# Tuning a minibinder against an MbtH-like protein

The target is a bacterial MbtH-like domain-containing protein.

Target sequence: MDELEDRRLYHVVVNDEEQYSIWADGSEIPAGWRTAGFTGDRAACLAHIEQVWTDLRPRSLREWAASNA

Starting binder sequence: QKLSKKVQKLLRKLQRYIENNDPDSAKAVQFNIIVKRIEKHPIPLEEIAAFLQELIEAFEDDEELVELAEELLDAVAEQLEEEEQ

Structure prediction before any mutation:
Amino acid sequence: MDELEDRRLYHVVVNDEEQYSIWADGSEIPAGWRTAGFTGDRAACLAHIEQVWTDLRPRSLREWAASNA
Amino acid sequence: QKLSKKVQKLLRKLQRYIENNDPDSAKAVQFNIIVKRIEKHPIPLEEIAAFLQELIEAFEDDEELVELAEELLDAVAEQLEEEEQ
Repeated sequence: MDELEDRRLYHVVVNDEEQYSIWADGSEIPAGWRTAGFTGDRAACLAHIEQVWTDLRPRSLREWAASNA
Repeated sequence: QKLSKKVQKLLRKLQRYIENNDPDSAKAVQFNIIVKRIEKHPIPLEEIAAFLQELIEAFEDDEELVELAEELLDAVAEQLEEEEQ
């Protein structure tokens, strides 16, 4: 049963803080999130996130840190 | 920057709670991804605190999750004070 979910398609999604997650295909993307334009199995989505989400800090924290440097 | 054992234990506890009780929200999945990365490659404690504050705001109706996140936030703050002194 659980193996079906591991082979399921996911969308990489992103929020306004430039933070990333995945969301199962066939489910409505929740409010506050939008597609980042990548779809694949769970492993492919996580690998894509590794490539694009290099600074884990939320966007607001990065801006605060830049202002206080 | 090295996480204290207390912080590490609380991170694992919080991760398991999210996996078992609230796996269906994109925010919970995002936080689980962050926790797994932190365990492999620790990040600055300030970033961990920001994630925890965001988690608390996002899930304030989940009393048990908030309690775990607050406990972890306290441990992070304690370590930050020790490192600044």

Every structure and outcome here is a computer prediction, with no laboratory measurement behind it.

## 1. What do A26E and I34L do to the starting design?

Both sit in binder helix 2. A26 makes a backbone hydrogen bond to the target's S21 and rests against its W23 and W33, while I34 touches target W53. Predicted binding is weaker, and the variant cannot be placed reliably on the target. A charged glutamate may fit poorly among tryptophans, though I34L could also be responsible.

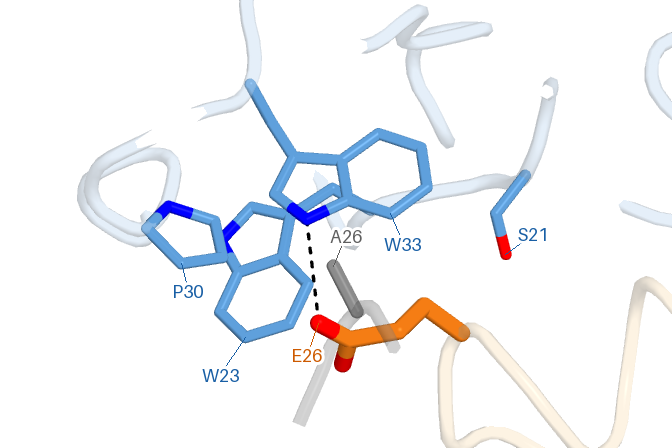
A26E near target S21, W23, P30 and W33, with the old side chain in gray, the new one in orange and target residues in blue. Here and below, any dashes link polar atoms that lie close in one sampled model; the text counts only contacts that most of the models share.

## 2. How does the binder take S25I with E47V?

S25, in a binder loop, grazes target W23. E47, in helix 3, forms a salt bridge with target R57 but lies near the similarly charged D55. The pair is expected to hurt, and no dependable binding position emerges. Extra bulk in the loop or a lost polar contact could be the cause.

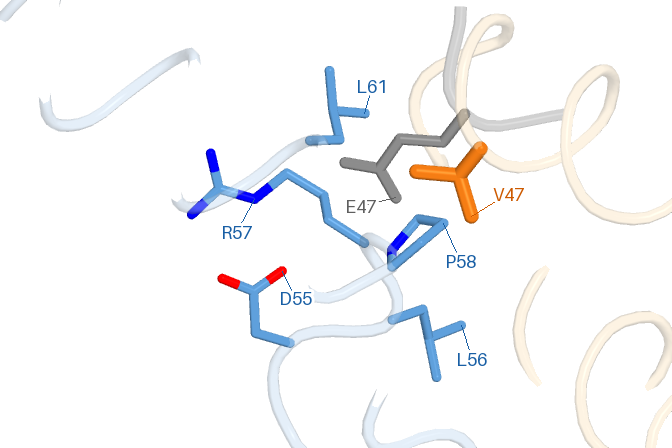
E47V beside target D55, L56, R57, P58 and L61.

## 3. What happens with E47T alone?

This substitution removes both the binder's salt bridge with target R57 and its unfavorable pairing with D55. The variant ranks about level with the starting design and is not kept. T47 lies against target L56 and R57. The salt bridge appears dispensable, perhaps because new packing and reduced repulsion offset its loss.

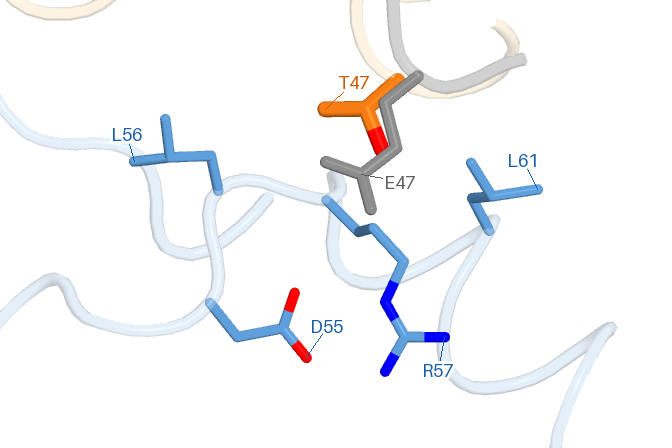
E47T with target D55, L56, R57 and L61.

## 4. Where do K27L, A50V and E54L leave the design?

In binder helix 2, K27 leans on target W33. In helix 3, A50 skims target P58 and L61, and E54 hydrogen-bonds to target Q19. Predicted binding is essentially unchanged, so none is adopted.

L27 makes no lasting contact, while V50 meets target L61 and L54 meets target P58. Binder Q30 gains a hydrogen bond to target Q19, and binder I33 reaches target W53. Gains and losses may cancel.

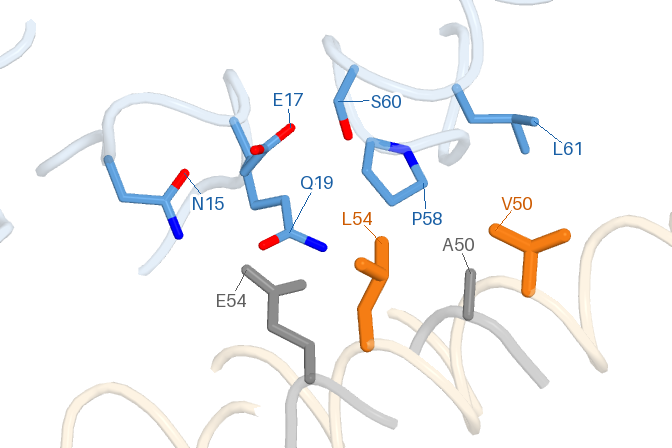
E54L and A50V among target E17, Q19, P58 and L61.

## 5. What is the effect of E47K?

Lysine reverses the charge at a binder position that pairs with target R57 and sits near D55. The variant ranks lower, and its placement is uncertain. Since neutral threonine is tolerated, the likely trouble is a positive charge beside R57, more than the missing salt bridge.

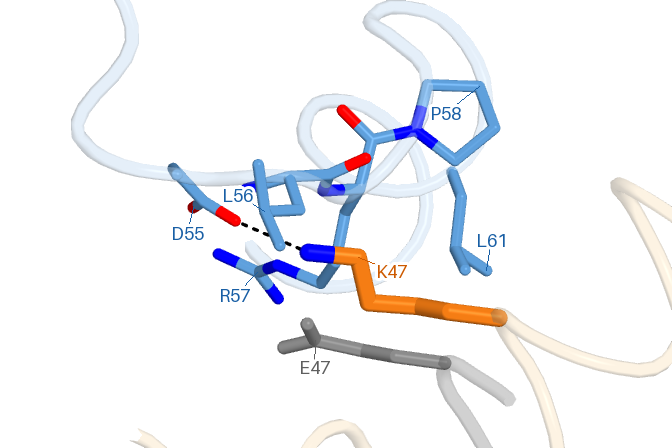
E47K near target D55, L56, R57 and P58.

## 6. How do R37Y, F51R and E54Q fare together?

R37, in binder helix 2, hydrogen-bonds to the backbone of target W53 and touches L56. In helix 3, F51 has no consistent target contact and E54 bonds to target Q19. Predicted binding is weaker, with no reliable model of the complex. Losing the arginine's hydrogen bond is one possible cause, but the substitutions cannot be separated.

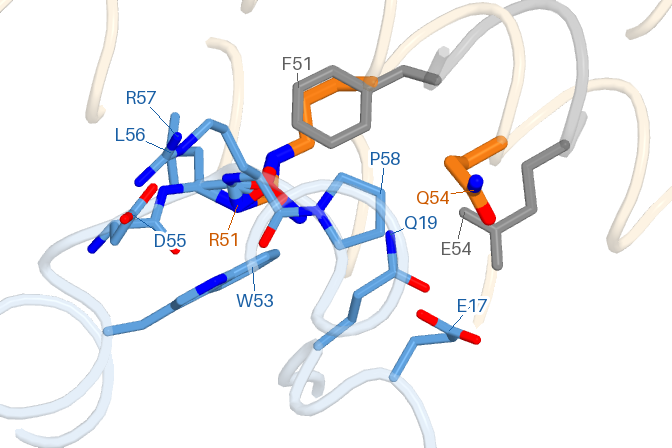
F51R and E54Q near target E17, Q19, W53, L56 and P58.

## 7. What follows from K27Y and A50G?

Binder K27 lies against target W33, and binder A50 only brushes target P58 and L61. The variant ranks higher and becomes the running best.

Y27 keeps the W33 contact, and G50 remains marginal. Binder E47 now packs against target D55 and L56, binder E54 approaches the negative target E17, and binder R37 leaves L56. An aromatic ring may suit the tryptophan better than lysine does, or glycine may let helix 3 settle differently.

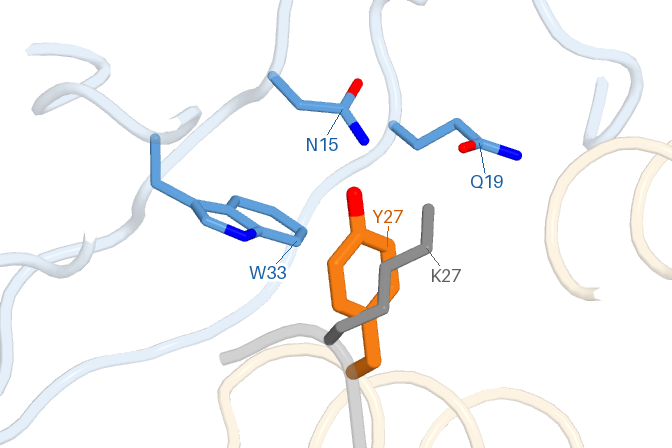
K27Y beside target N15, Q19 and W33.

## 8. Does E46I make a difference?

E46, in binder helix 3, makes only a glancing contact with target R57. Predicted binding stays about the same, and the substitution is left behind. Isoleucine hardly reaches R57 either, suggesting that this position is too peripheral to matter much.

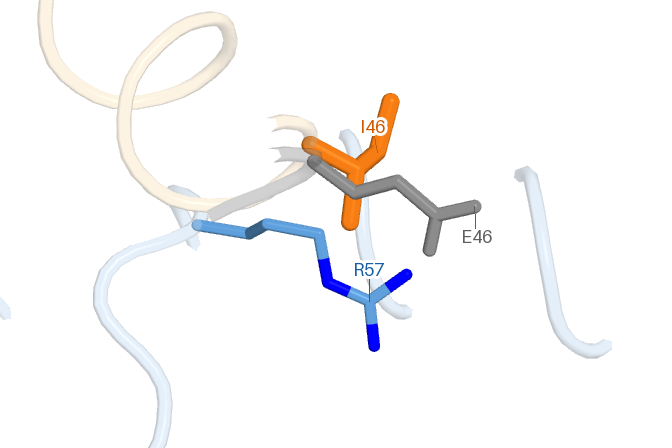
E46I and target R57.

## 9. What comes of combining Y27R, R37E and E47H?

In the running best, Y27 touches target W33, and R37 forms a salt bridge with target E50 and bonds to the W53 backbone. Binder E47 lies along target D55, L56 and R57, hydrogen-bonding to the L56 backbone.

Predicted binding is far weaker, and no trustworthy arrangement is found. Glutamate at 37 could repel target E50 and cannot donate arginine's hydrogen bond, although the other substitutions may contribute.

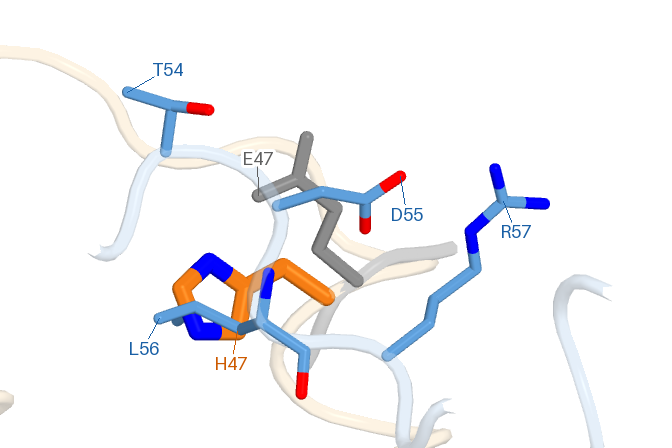
E47H, laid onto the earlier design's pose, with target T54, D55, L56 and R57.

## 10. How does the interface respond to D24S, V29N and Q30R?

The binder's loop residue D24 grazes target W23. In helix 2, V29 packs against target I22, while Q30 bonds to the backbone of target Y20 and touches W53. The variant ranks far lower and has no well-defined position on the target. Putting polar asparagine and charged arginine against this largely hydrophobic surface is a plausible cause.

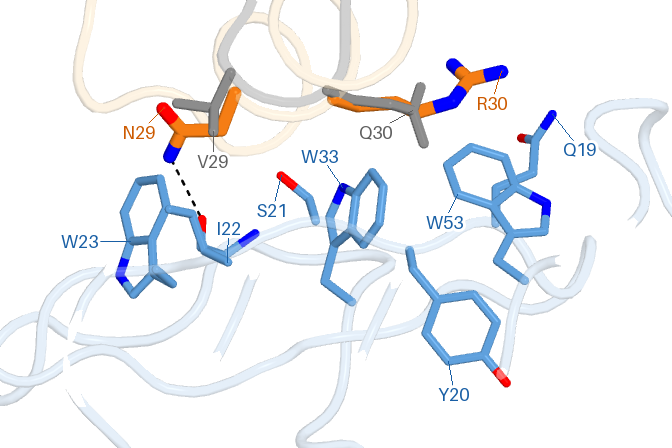
Q30R and V29N among target Y20, S21, I22, W33 and W53.

## 11. What do Q30M, F51I and D74Q bring?

Binder Q30 contacts target Y20 and W53, and binder F51 now also touches W53. D74, in helix 4, has no regular target contact. Predicted binding is stronger, and all three substitutions enter the running best.

M30 nestles among target Q19, Y20, W33 and W53, I51 meets target L56 and P58, and Q74 stays out of contact. Binder I33 gains target W53 and R37 regains L56, while I34 and E47 lose some contacts. Flexible, nonpolar methionine seems well suited to the aromatic pocket, though I51 may share the credit.

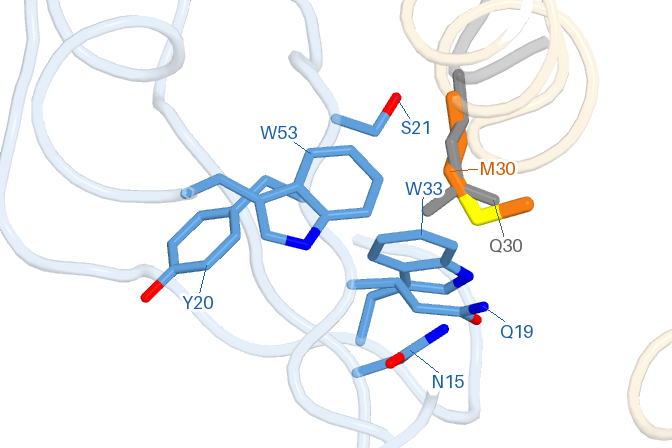
Q30M with target Q19, Y20, W33 and W53.

## 12. What happens when M30S accompanies R37L?

Binder M30 fills the space among target Q19, Y20, W33 and W53, while binder R37 bonds to the W53 backbone and touches L56. These substitutions are expected to hurt.

S30 offers only a hydrogen bond to the Y20 backbone, and binder V29 loses target I22. L37 packs against target E50, W53 and L56, and binder K40 pairs with E50. The new contacts apparently cannot make up for an emptier pocket and the loss of arginine's hydrogen bond.

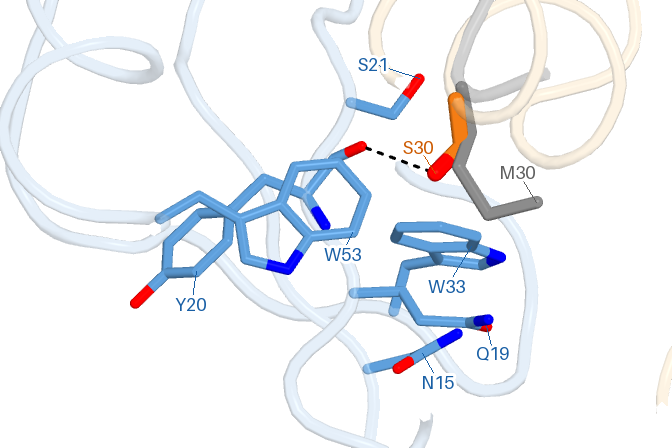
M30S facing target Q19, Y20, W33 and W53.

## 13. How do V29A and M30K affect the design?

Binder V29 covers target I22, and its neighbor M30 occupies the aromatic pocket. Predicted binding is much weaker, leaving the binder's position unresolved. Alanine offers less surface, and lysine brings a charge to the tryptophans. The result echoes the variant containing V29N and Q30R, but neither variant separates the two positions.

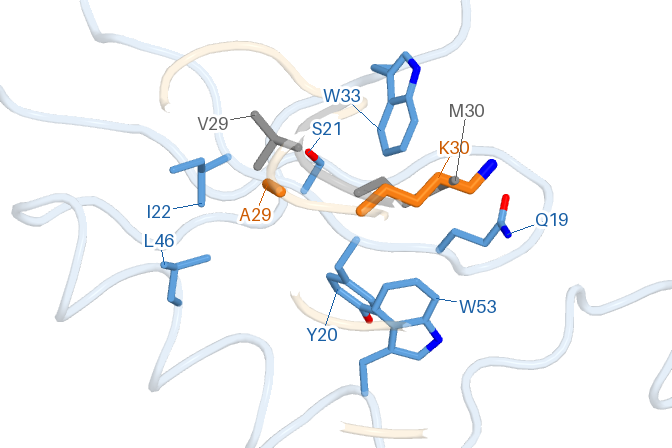
M30K and V29A near target Y20, I22, W33, L46 and W53.

## 14. What is the result of M30Q with E54K?

Binder M30 touches target Q19, Y20, W33 and W53. Binder E54 lies against target P58 and the like-charged E17. The variant ranks lower.

K54 forms a salt bridge with E17 and keeps P58. Q30 hydrogen-bonds to Q19 and retains W53, but no longer packs against Y20 or W33. That lost packing may outweigh the new charge pair, so lysine itself is not necessarily at fault.

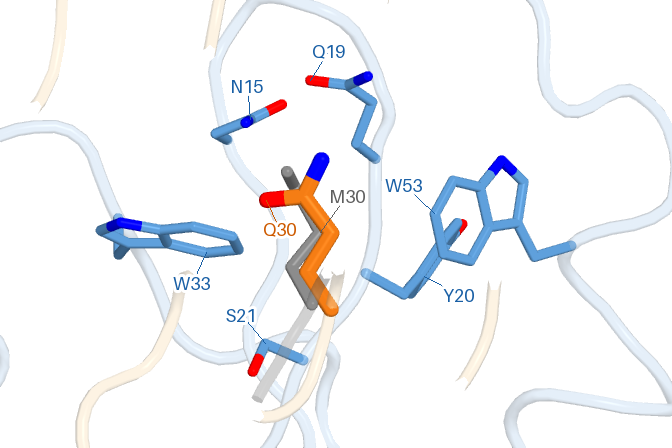
M30Q with target Q19, Y20, W33 and W53.

## 15. What does R37L do by itself?

The binder's arginine bonds to the backbone of target W53 and rests on L56. On its own, the substitution makes predicted binding weaker.

L37 touches target E50 and L56, and binder K40 again forms a salt bridge with E50. Binder I33 trades target W53 for S21. Leucine's side chain cannot hydrogen-bond, which suggests that arginine helps anchor helix 2 against W53.

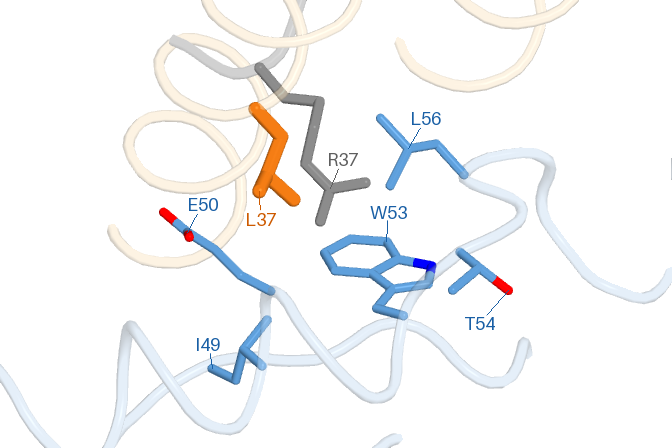
R37L near target I49, E50, W53 and L56.

## 16. How does E54V compare with the running best?

Binder E54 packs against target E17 and P58, placing two negative charges close together. Valine is expected to help and is carried forward.

V54 keeps both contacts without the repulsion, which probably explains the gain. Earlier variants with leucine, glutamine or lysine here showed no gain, but each included other substitutions.

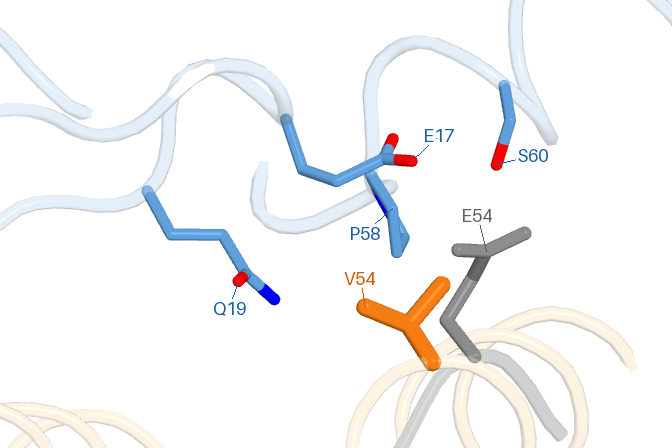
E54V beside target E17, Q19, P58 and S60.

## 17. What do A26P and E47T do as a pair?

Binder A26 makes a backbone hydrogen bond to target S21 and touches W23 and W33. Binder E47 rests on target R57, near the negative D55. The variant ranks higher and becomes the running best.

P26 preserves alanine's contacts and adds target P30. T47 meets target L56 and R57, while binder I51 loses L56. Proline can fit near a helix's start, and its ring suits tryptophans. E47T alone made little difference earlier, which points toward proline, though the surrounding design has since changed.

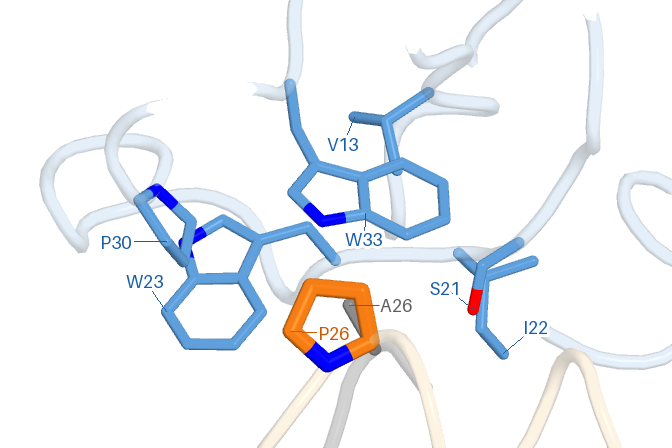
A26P among target S21, W23, P30 and W33.

## 18. Does N32D matter?

N32 sits in binder helix 2 without any persistent target contact. The ranking barely moves, and asparagine stays. Aspartate makes no lasting contact either, so its charge probably has little influence on the interface.

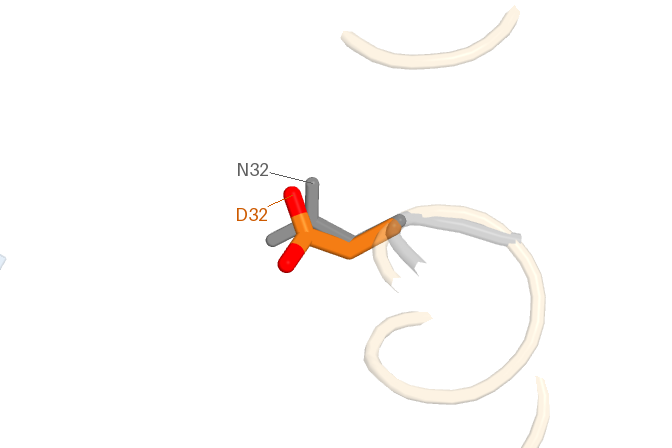
N32D, with no target residue close enough to be drawn.

## What does this target want from a binder?

The overall best is variant 17, carrying A26P, K27Y, Q30M, E47T, A50G, F51I, E54V and D74Q. It ranks far higher than the starting design, and its interface is predicted with confidence.

Final binder sequence: QKLSKKVQKLLRKLQRYIENNDPDSPYAVMFNIIVKRIEKHPIPLETIAGILQVLIEAFEDDEELVELAEELLQAVAEQLEEEEQ

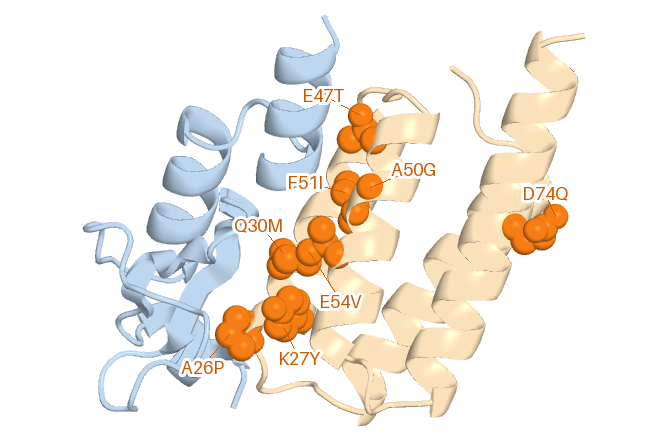
The final complex, with the target in pale blue, the binder in pale orange and side chains that differ from the start as orange spheres.

The predictions favor a largely nonpolar face on binder helix 2. Compact P26 fits against target W23, P30 and W33, aromatic Y27 meets W33, and flexible M30 fills the pocket between Y20, W33 and W53. Binder V29, I33 and I34 cover target I22, L46, I49 and W53. Binder R37 supplies a hydrogen bond to the W53 backbone that packing alone does not seem to replace.

On helix 3, the predictions favor modest, uncharged side chains: T47 against target L56 and R57, I51 against P58, and V54 against E17 and P58. Binder positions 32 and 46 appear tolerant.

They argue against lysine at 47, leucine at 37 and a negative charge at 54. Less certainly, because these substitutions came in combinations, they also discourage a charge at 26, a smaller or polar residue at 29, and a polar or charged residue at 30.